Designing a minibinder against DNA polymerase III subunit chi

The target is the chi subunit of DNA polymerase III from Pacificimonas, possibly one domain of it: MDVGFYHCTRSSPETVVPQLAEKAMAANYRLLVRVAGPEEAGRLDELLWNYRADSFLPHGVAGVGDEDARQPLLISTDFSPVNDATLAISMSQGLPFGEAKFDRVLLLFDGSDEEETRRARGHWRAVAEREDVSRTYWQQMERGWSKSA

The starting design is a 92-residue minibinder: MAIDLEELLASDDISGEIDQLANGLAFLEAQSPILDETRREKVAKKFEVFAEKSEGEFKEIAEAAAEAYRRPSSDEEEIERLIEAAKEIISR

Co-folded model of the target and the binder:
Amino acid sequence: MDVGFYHCTRSSPETVVPQLAEKAMAANYRLLVRVAGPEEAGRLDELLWNYRADSFLPHGVAGVGDEDARQPLLISTDFSPVNDATLAISMSQGLPFGEAKFDRVLLLFDGSDEEETRRARGHWRAVAEREDVSRTYWQQMERGWSKSA
Amino acid sequence: MAIDLEELLASDDISGEIDQLANGLAFLEAQSPILDETRREKVAKKFEVFAEKSEGEFKEIAEAAAEAYRRPSSDEEEIERLIEAAKEIISR
């Protein structure tokens, strides 16, 4: 499992998600986006509908309606890949250890938030102890991301 | 040739018109049978904006999709025909 740590310093993690999701879907990935709770799920759902008028990001919110399995992007409060996602974006500061297997996890954290940064650094150190996990560190640039580790 | 996902995610590249039509196809296939009235109107508006930026067959498909989603109920046969037409254009 590959874990990318995305240090968001120029925008919030929420505003980064649509750009990453568009690229991943263009590469034919199915996604799970893990958020902290229902309020965050609602905000992200609205954001994905509205972030660009001519963009199509087909998605759903887990537990809303009966079509979770069909969604190419599923917003969820856990790491259950009901939609057969192999790529996860974590907005909850958590990682899916002991849960479903993903090929890749993108852990987004807000660099202006000391608690998010502290938790992300804790996860960074913890995954170094695992032989089944590789890690990368990405710094947000004015445009795109730069690998720093 | 394999696409390097890390390189793609890190880039500042933006999807082209063909990629947007392919995403619109996936959207039609994922949402078509179960959209509520509010979501149908949102989908219709997205296809309208796409049609305004498009020409020829892309524009015609987008306009037809917008009209289909404005109706009170899904016409599955019409939506399937639009999906097939879009697939044909993408395969050229």

The binder meets the target at two neighbouring patches. Its first helix and the following loop lie against target Leu20, Lys23, Tyr29, Arg104, Leu106, Trp138, Arg143 and Trp145. Its second and third helices cover target Trp49 and the loop from Arg52 to His59, reaching out to Glu67, Arg70 and Gln71.

Every structure and binding effect here, however plausible, is a computed prediction and has not been measured. Each candidate is compared with the parent, the best design up to that point.

1. We begin with D13E and I14P, in the loop after the binder's first helix, where Asp13 grazes target Lys23 and Ile14 grazes target Arg52. The candidate outperforms the starting design in silico and becomes the parent. The backbone of Glu13 now hydrogen bonds to target Lys23, while Pro14 has no lasting partner. Elsewhere, binder Glu29 loses its hydrogen bond to target Arg70. Proline may stiffen the loop in a useful shape, but we cannot divide the credit between the substitutions.

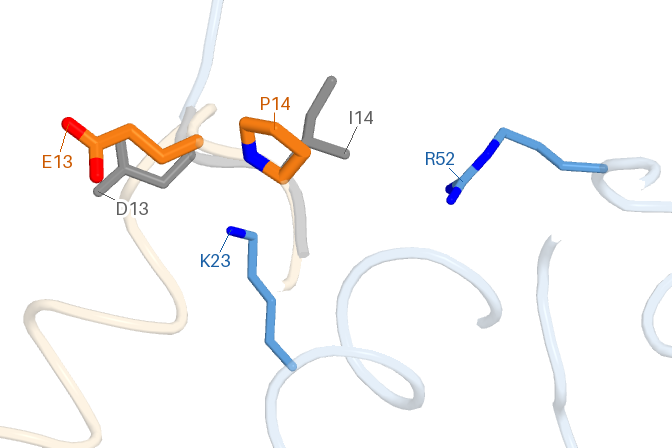
D13E and I14P are shown with target Lys23 and Arg52, with old side chains in gray, new ones in orange and target residues in blue. Each close-up shows one of several predicted models, with close polar atoms joined by dashes; the text counts only contacts that most of the models share.

2. Next is V43Y, in the third helix, where the valine rests against target Trp49. Predicted affinity is essentially unchanged, so the parent stays. Tyrosine meets the same tryptophan, but binder Arg39 loses touch with it. The larger ring seems to rearrange contacts without adding much.

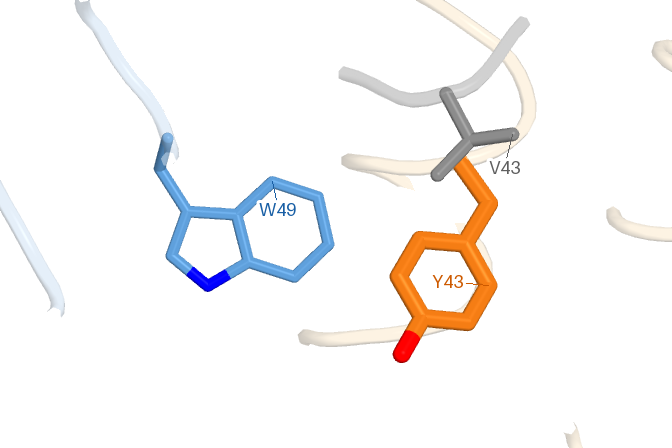
V43Y is shown beside target Trp49.

3. This candidate combines M1L, L5Y and R39A. Binder Met1 has no regular partner, Leu5 lies against target Tyr29 and Arg104, and Arg39 both forms a salt bridge with target Asp45 and leans on target Trp49. The combination is expected to reduce affinity and is dropped. The complex cannot be modelled reliably, so there are no new contacts to read. Removing the arginine or burying a tyrosine hydroxyl could each be costly.

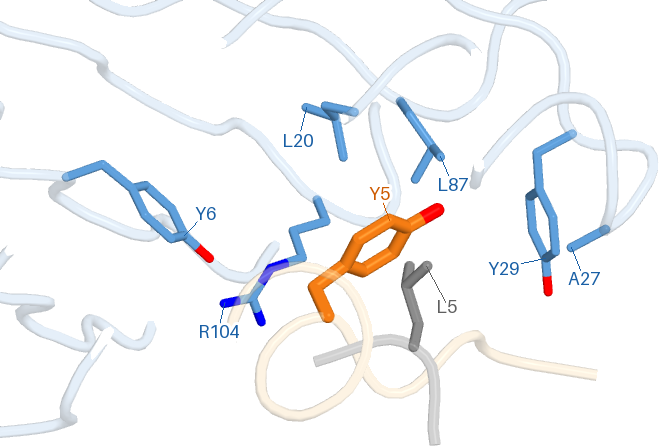
L5Y is shown among target Tyr6, Leu20, Ala27, Tyr29, Leu87 and Arg104.

4. Now take A10F, E13Y and N23I. Binder Ala10 sits against target Trp138 and Trp145, with a backbone-to-backbone hydrogen bond to the latter. Glu13 holds target Lys23 through its backbone, and Asn23, in the second helix, touches target Phe56. In silico the candidate is level with the parent, which we keep. Phe10 reaches target Tyr6 and Leu20 but gives up Trp138 and the hydrogen bond. Ile23 adds target Met25, Ala26 and Pro58, and Tyr13 preserves the backbone bond. Gains and losses may simply cancel.

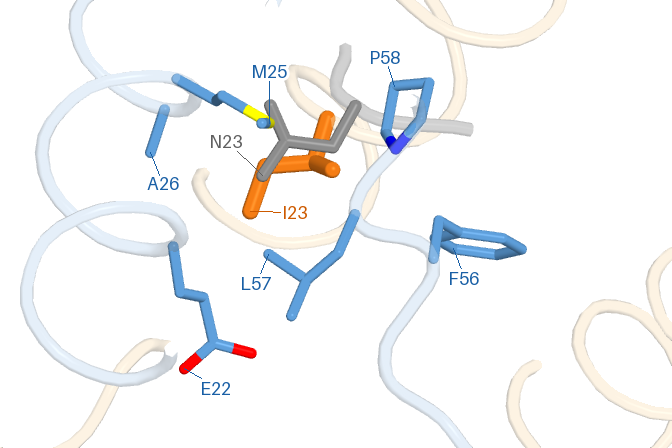
N23I is shown with target Glu22, Met25, Ala26, Phe56, Leu57 and Pro58.

5. Here the substitutions are D12E and K42E. Binder Asp12 forms a salt bridge with target Arg143, and Lys42 lies along target Trp49. The prediction hardly moves, and neither is retained. Glu12 touches the arginine without the salt bridge, Glu42 only brushes the tryptophan, and binder Arg39 gains a salt bridge with target Glu46. The weakened contacts may be minor, or the new pairing may offset them.

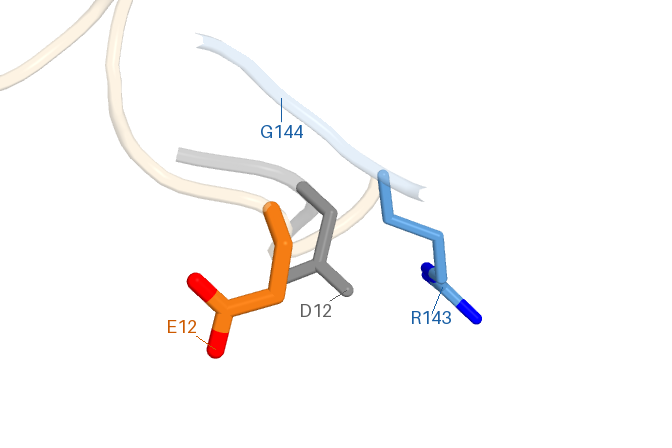
D12E is shown next to target Arg143 and Gly144.

6. We turn to A2G, L8R and G24A. Binder Ala2 makes no consistent contact, Leu8 rests on target Lys23, and Gly24 just reaches target Phe56. Together they are expected to enhance affinity, giving us a new parent. Gly2 remains free, and Arg8 skims target Lys23, Ala26 and Ala27. Ala24 settles against Phe56, and nearby binder Gln20 gains a hydrogen bond to the backbone of target Asp54. Alanine favors a helix more than glycine does and offers the ring a methyl group, which is an attractive explanation, though the substitution is never tested alone.

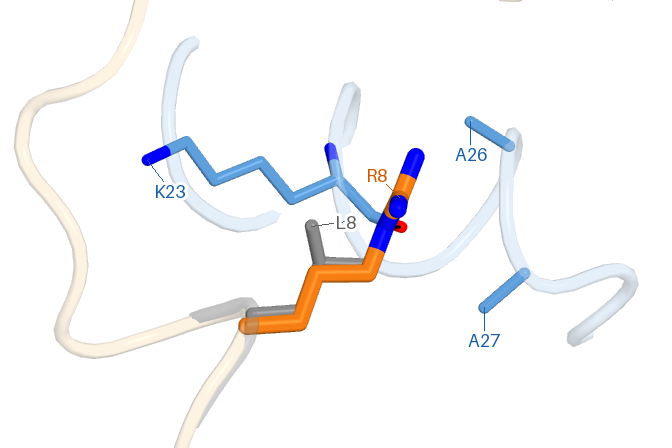
L8R is shown with target Lys23, Ala26 and Ala27.

7. The next candidate carries L5F, L9I and E29T. Binder Leu5 contacts target Tyr29 and Arg104, Leu9 contacts target Leu20 and Leu106, and Glu29 lightly touches target Arg70. It performs about as well as the parent in silico and is set aside. Phe5 spreads onto target Ala24, Ala27, Leu87 and Leu106, and the backbone of Thr29 bonds to Arg70. Ile9 shifts to target Lys23, Trp138 and Trp145, while binder Ala10 loses both tryptophans. The first helix apparently trades one fit for another of similar quality.

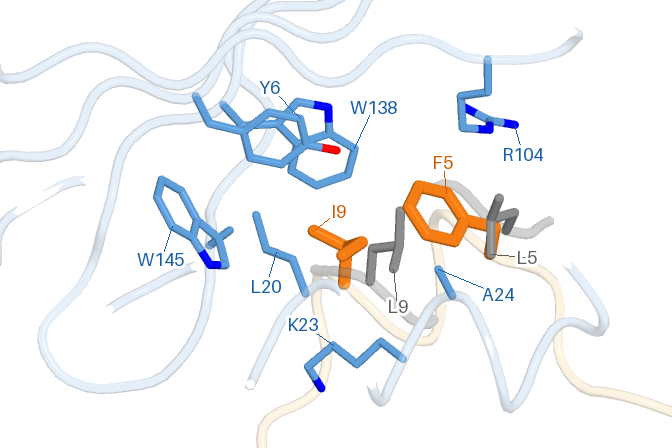
L5F and L9I are shown among target Tyr6, Leu20, Lys23, Ala24, Arg104, Trp138 and Trp145.

8. E6R reverses a charge in the first helix. The glutamate forms a salt bridge with target Arg104, hydrogen bonds to target Thr136 and lies on target Trp138. Computed affinity stays much the same, and so does the parent. Arg6 sits close to the like charge of Arg104, but pairs with target Asp2 and still covers Trp138. With both charges available on this surface, either long side chain can evidently find a partner.

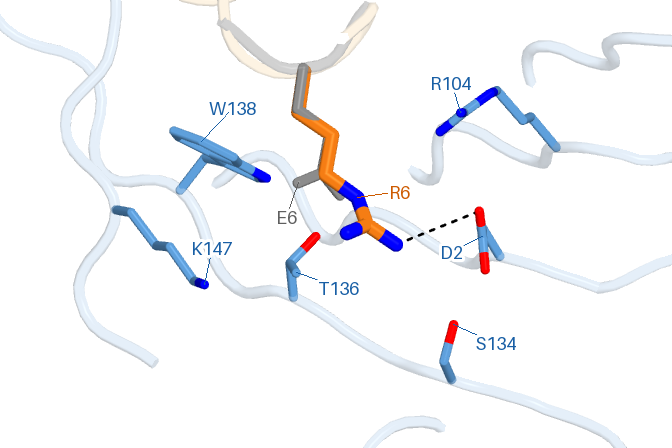
E6R is shown with target Asp2, Arg104, Ser134, Thr136, Trp138 and Lys147.

9. R39Y, K46E and K53L all fall in the third helix. Binder Arg39 leans on target Trp49, and Lys53 forms a salt bridge with target Asp54. Lys46 lies against target Trp49 and Phe56, hydrogen bonding to the backbones of Trp49 and Ser55 and to the serine's side chain. This candidate underperforms in silico by a wide margin and is discarded. No trustworthy binding arrangement emerges. Glutamate cannot donate hydrogen bonds to backbone carbonyls as lysine does, so K46E is a natural suspect, but the other substitutions also strip positive charge from an acidic neighbourhood.

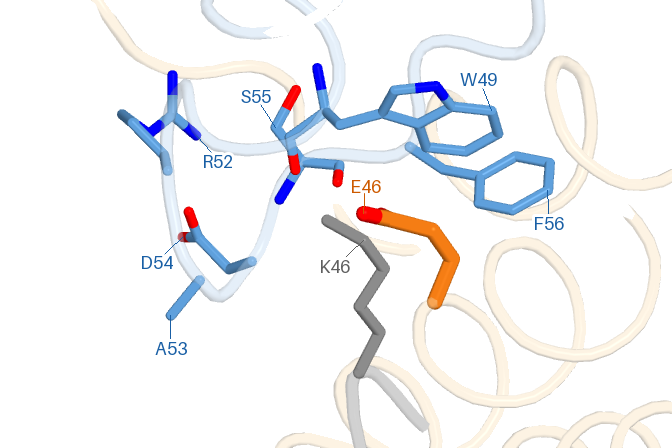
K46E is shown with target Trp49, Arg52, Ala53, Asp54, Ser55 and Phe56.

10. We return to the first helix with E6A and R8N. Binder Glu6 engages target Arg104, Thr136 and Trp138, while Arg8 skims target Lys23, Ala26 and Ala27. The pair is expected to reduce affinity, so we keep the parent. Ala6 retains only Trp138, and the backbone of Asn8 bonds to Lys23. Farther off, binder Gln20 loses its bond to target Asp54. Unlike glutamate or arginine, alanine cannot form a salt bridge, which may matter, although asparagine could also weaken the helix.

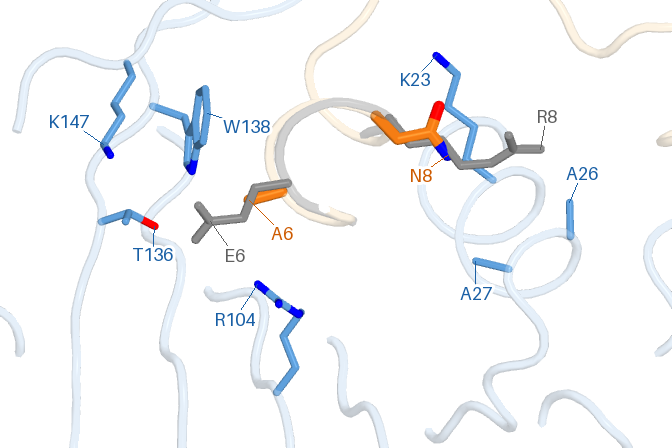
E6A and R8N are shown with target Lys23, Ala26, Ala27, Arg104, Thr136, Trp138 and Lys147.

11. F47I changes a third-helix residue whose ring meets target Phe56. The candidate underperforms in silico and goes no further. Isoleucine hardly reaches Phe56, and neighbouring contacts go too: binder Asn23 with Phe56, binder Gln20 with target Asp54, and binder Gln31 with target Pro58. The aromatic ring probably fills a space that a shorter, branched side chain cannot, helping to seat the second helix as well.

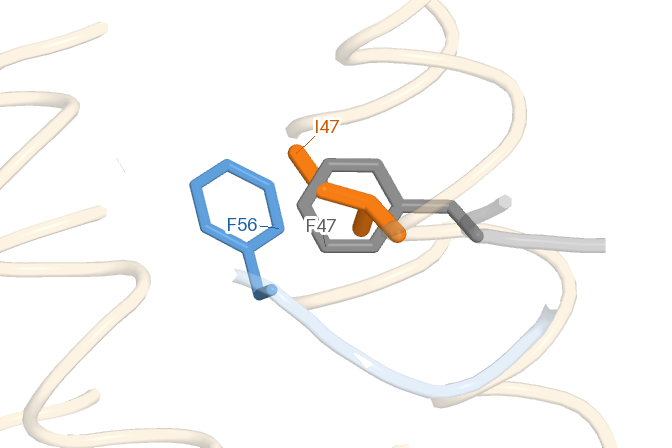
F47I is shown beside target Phe56.

12. Now D12E is paired with P33E. Binder Asp12 has its salt bridge with target Arg143, and Pro33, in the loop after the second helix, brushes target Arg70. Affinity is expected to fall, and the parent stands. Glu12 keeps the salt bridge this time, but Glu33 finds no stable partner, and binder Ile34 loses target Glu67. Since D12E appeared in the neutral fifth candidate, suspicion leans toward losing the proline's rigidity, without proving it.

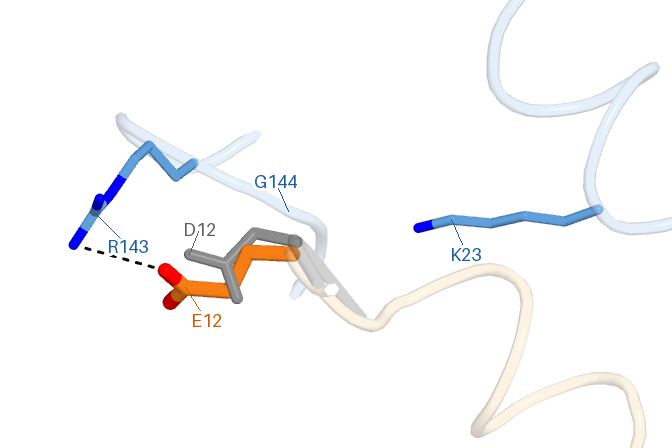
D12E is shown with target Lys23, Arg143 and Gly144.

13. S15N alters the loop before the second helix, where serine just touches target Glu22. This substitution is expected to enhance affinity and is carried forward. Asparagine makes light contact with target Glu22, Lys23 and Ala26, and binder Leu5 gains target Ala24. The larger side chain may begin to cover this face of the target helix, though such faint contacts explain little on their own.

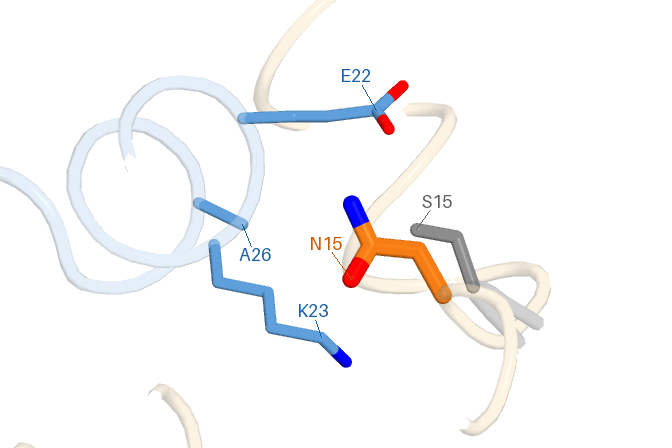
S15N is shown with target Glu22, Lys23 and Ala26.

14. E13P replaces the binder glutamate whose backbone hydrogen bonds to target Lys23. Against the parent it underperforms in silico, so glutamate stays. Pro13 only grazes the lysine, and the first helix's contacts shuffle: Leu5 gains target Lys23 and Leu106 but loses Tyr29, Leu9 loses target Leu106, and Ala10 loses target Trp138. A second proline beside Pro14 probably restricts the loop, preventing a bond that both glutamate and tyrosine allow.

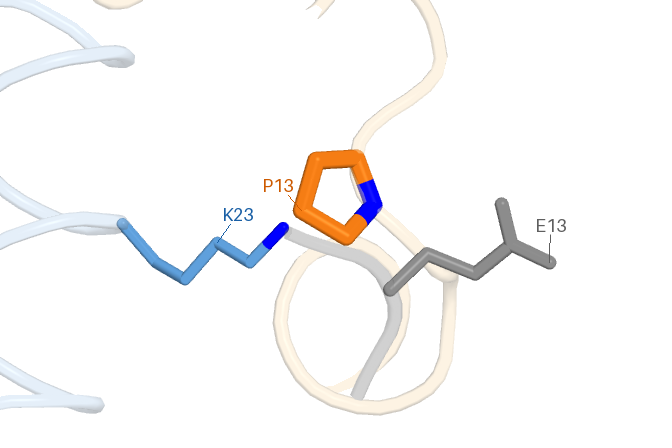
E13P is shown near target Lys23, with the old binder laid onto the new pose.

15. With N15L we revisit the asparagine that lightly touches target Glu22, Lys23 and Ala26. The candidate outperforms the parent in silico by a large margin and replaces it. Leucine fits firmly against all of those residues, and the backbone of binder Ser11 gains a hydrogen bond to target Lys23. Although glutamate and lysine have charged tips, their stems are hydrocarbon. Together with alanine they likely form a nonpolar ledge that leucine covers better than serine or asparagine.

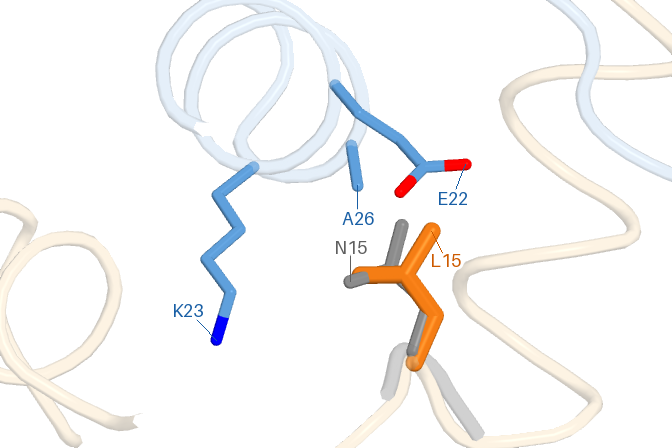
N15L is shown with target Glu22, Lys23 and Ala26.

That candidate is the best overall. It carries A2G, L8R, D13E, I14P, S15L and G24A, has a confidently modelled interface, and is predicted to bind far better than the starting design.

Its sequence is: MGIDLEERLASDEPLGEIDQLANALAFLEAQSPILDETRREKVAKKFEVFAEKSEGEFKEIAEAAAEAYRRPSSDEEEIERLIEAAKEIISR

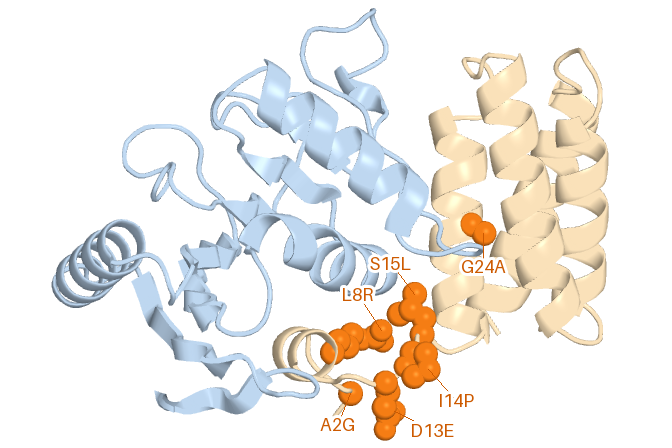
The final complex is shown with the target in pale blue, the binder in pale orange and the side chains that differ from the start as orange spheres.

So what does this target want from a binder? The predictions most clearly favor leucine at binder position 15, over target Glu22, Lys23 and Ala26, and phenylalanine at 47, against target Phe56. Binder Ala24, Phe27 and Phe50 complete the nonpolar cover of that ring. They also favor a loop whose backbone can hydrogen bond to target Lys23, with proline accepted at 14 but not added at 13.

With less certainty, because the substitutions came in groups, the predictions favor keeping binder Arg39, Lys46 and Lys53 opposite target Asp45, Trp49 and the loop around Asp54, and keeping Pro33. Position 6 appears to suit a long side chain of either charge. Positions 5, 9 and 10 supply nonpolar contact with the patch running from target Tyr29 to Trp145, and extra bulk at 5, 10 or 43 brings no predicted gain in the candidates tried. The changes to avoid are shrinking Phe47, making position 15 small or polar, and stripping the positive charges from the third helix.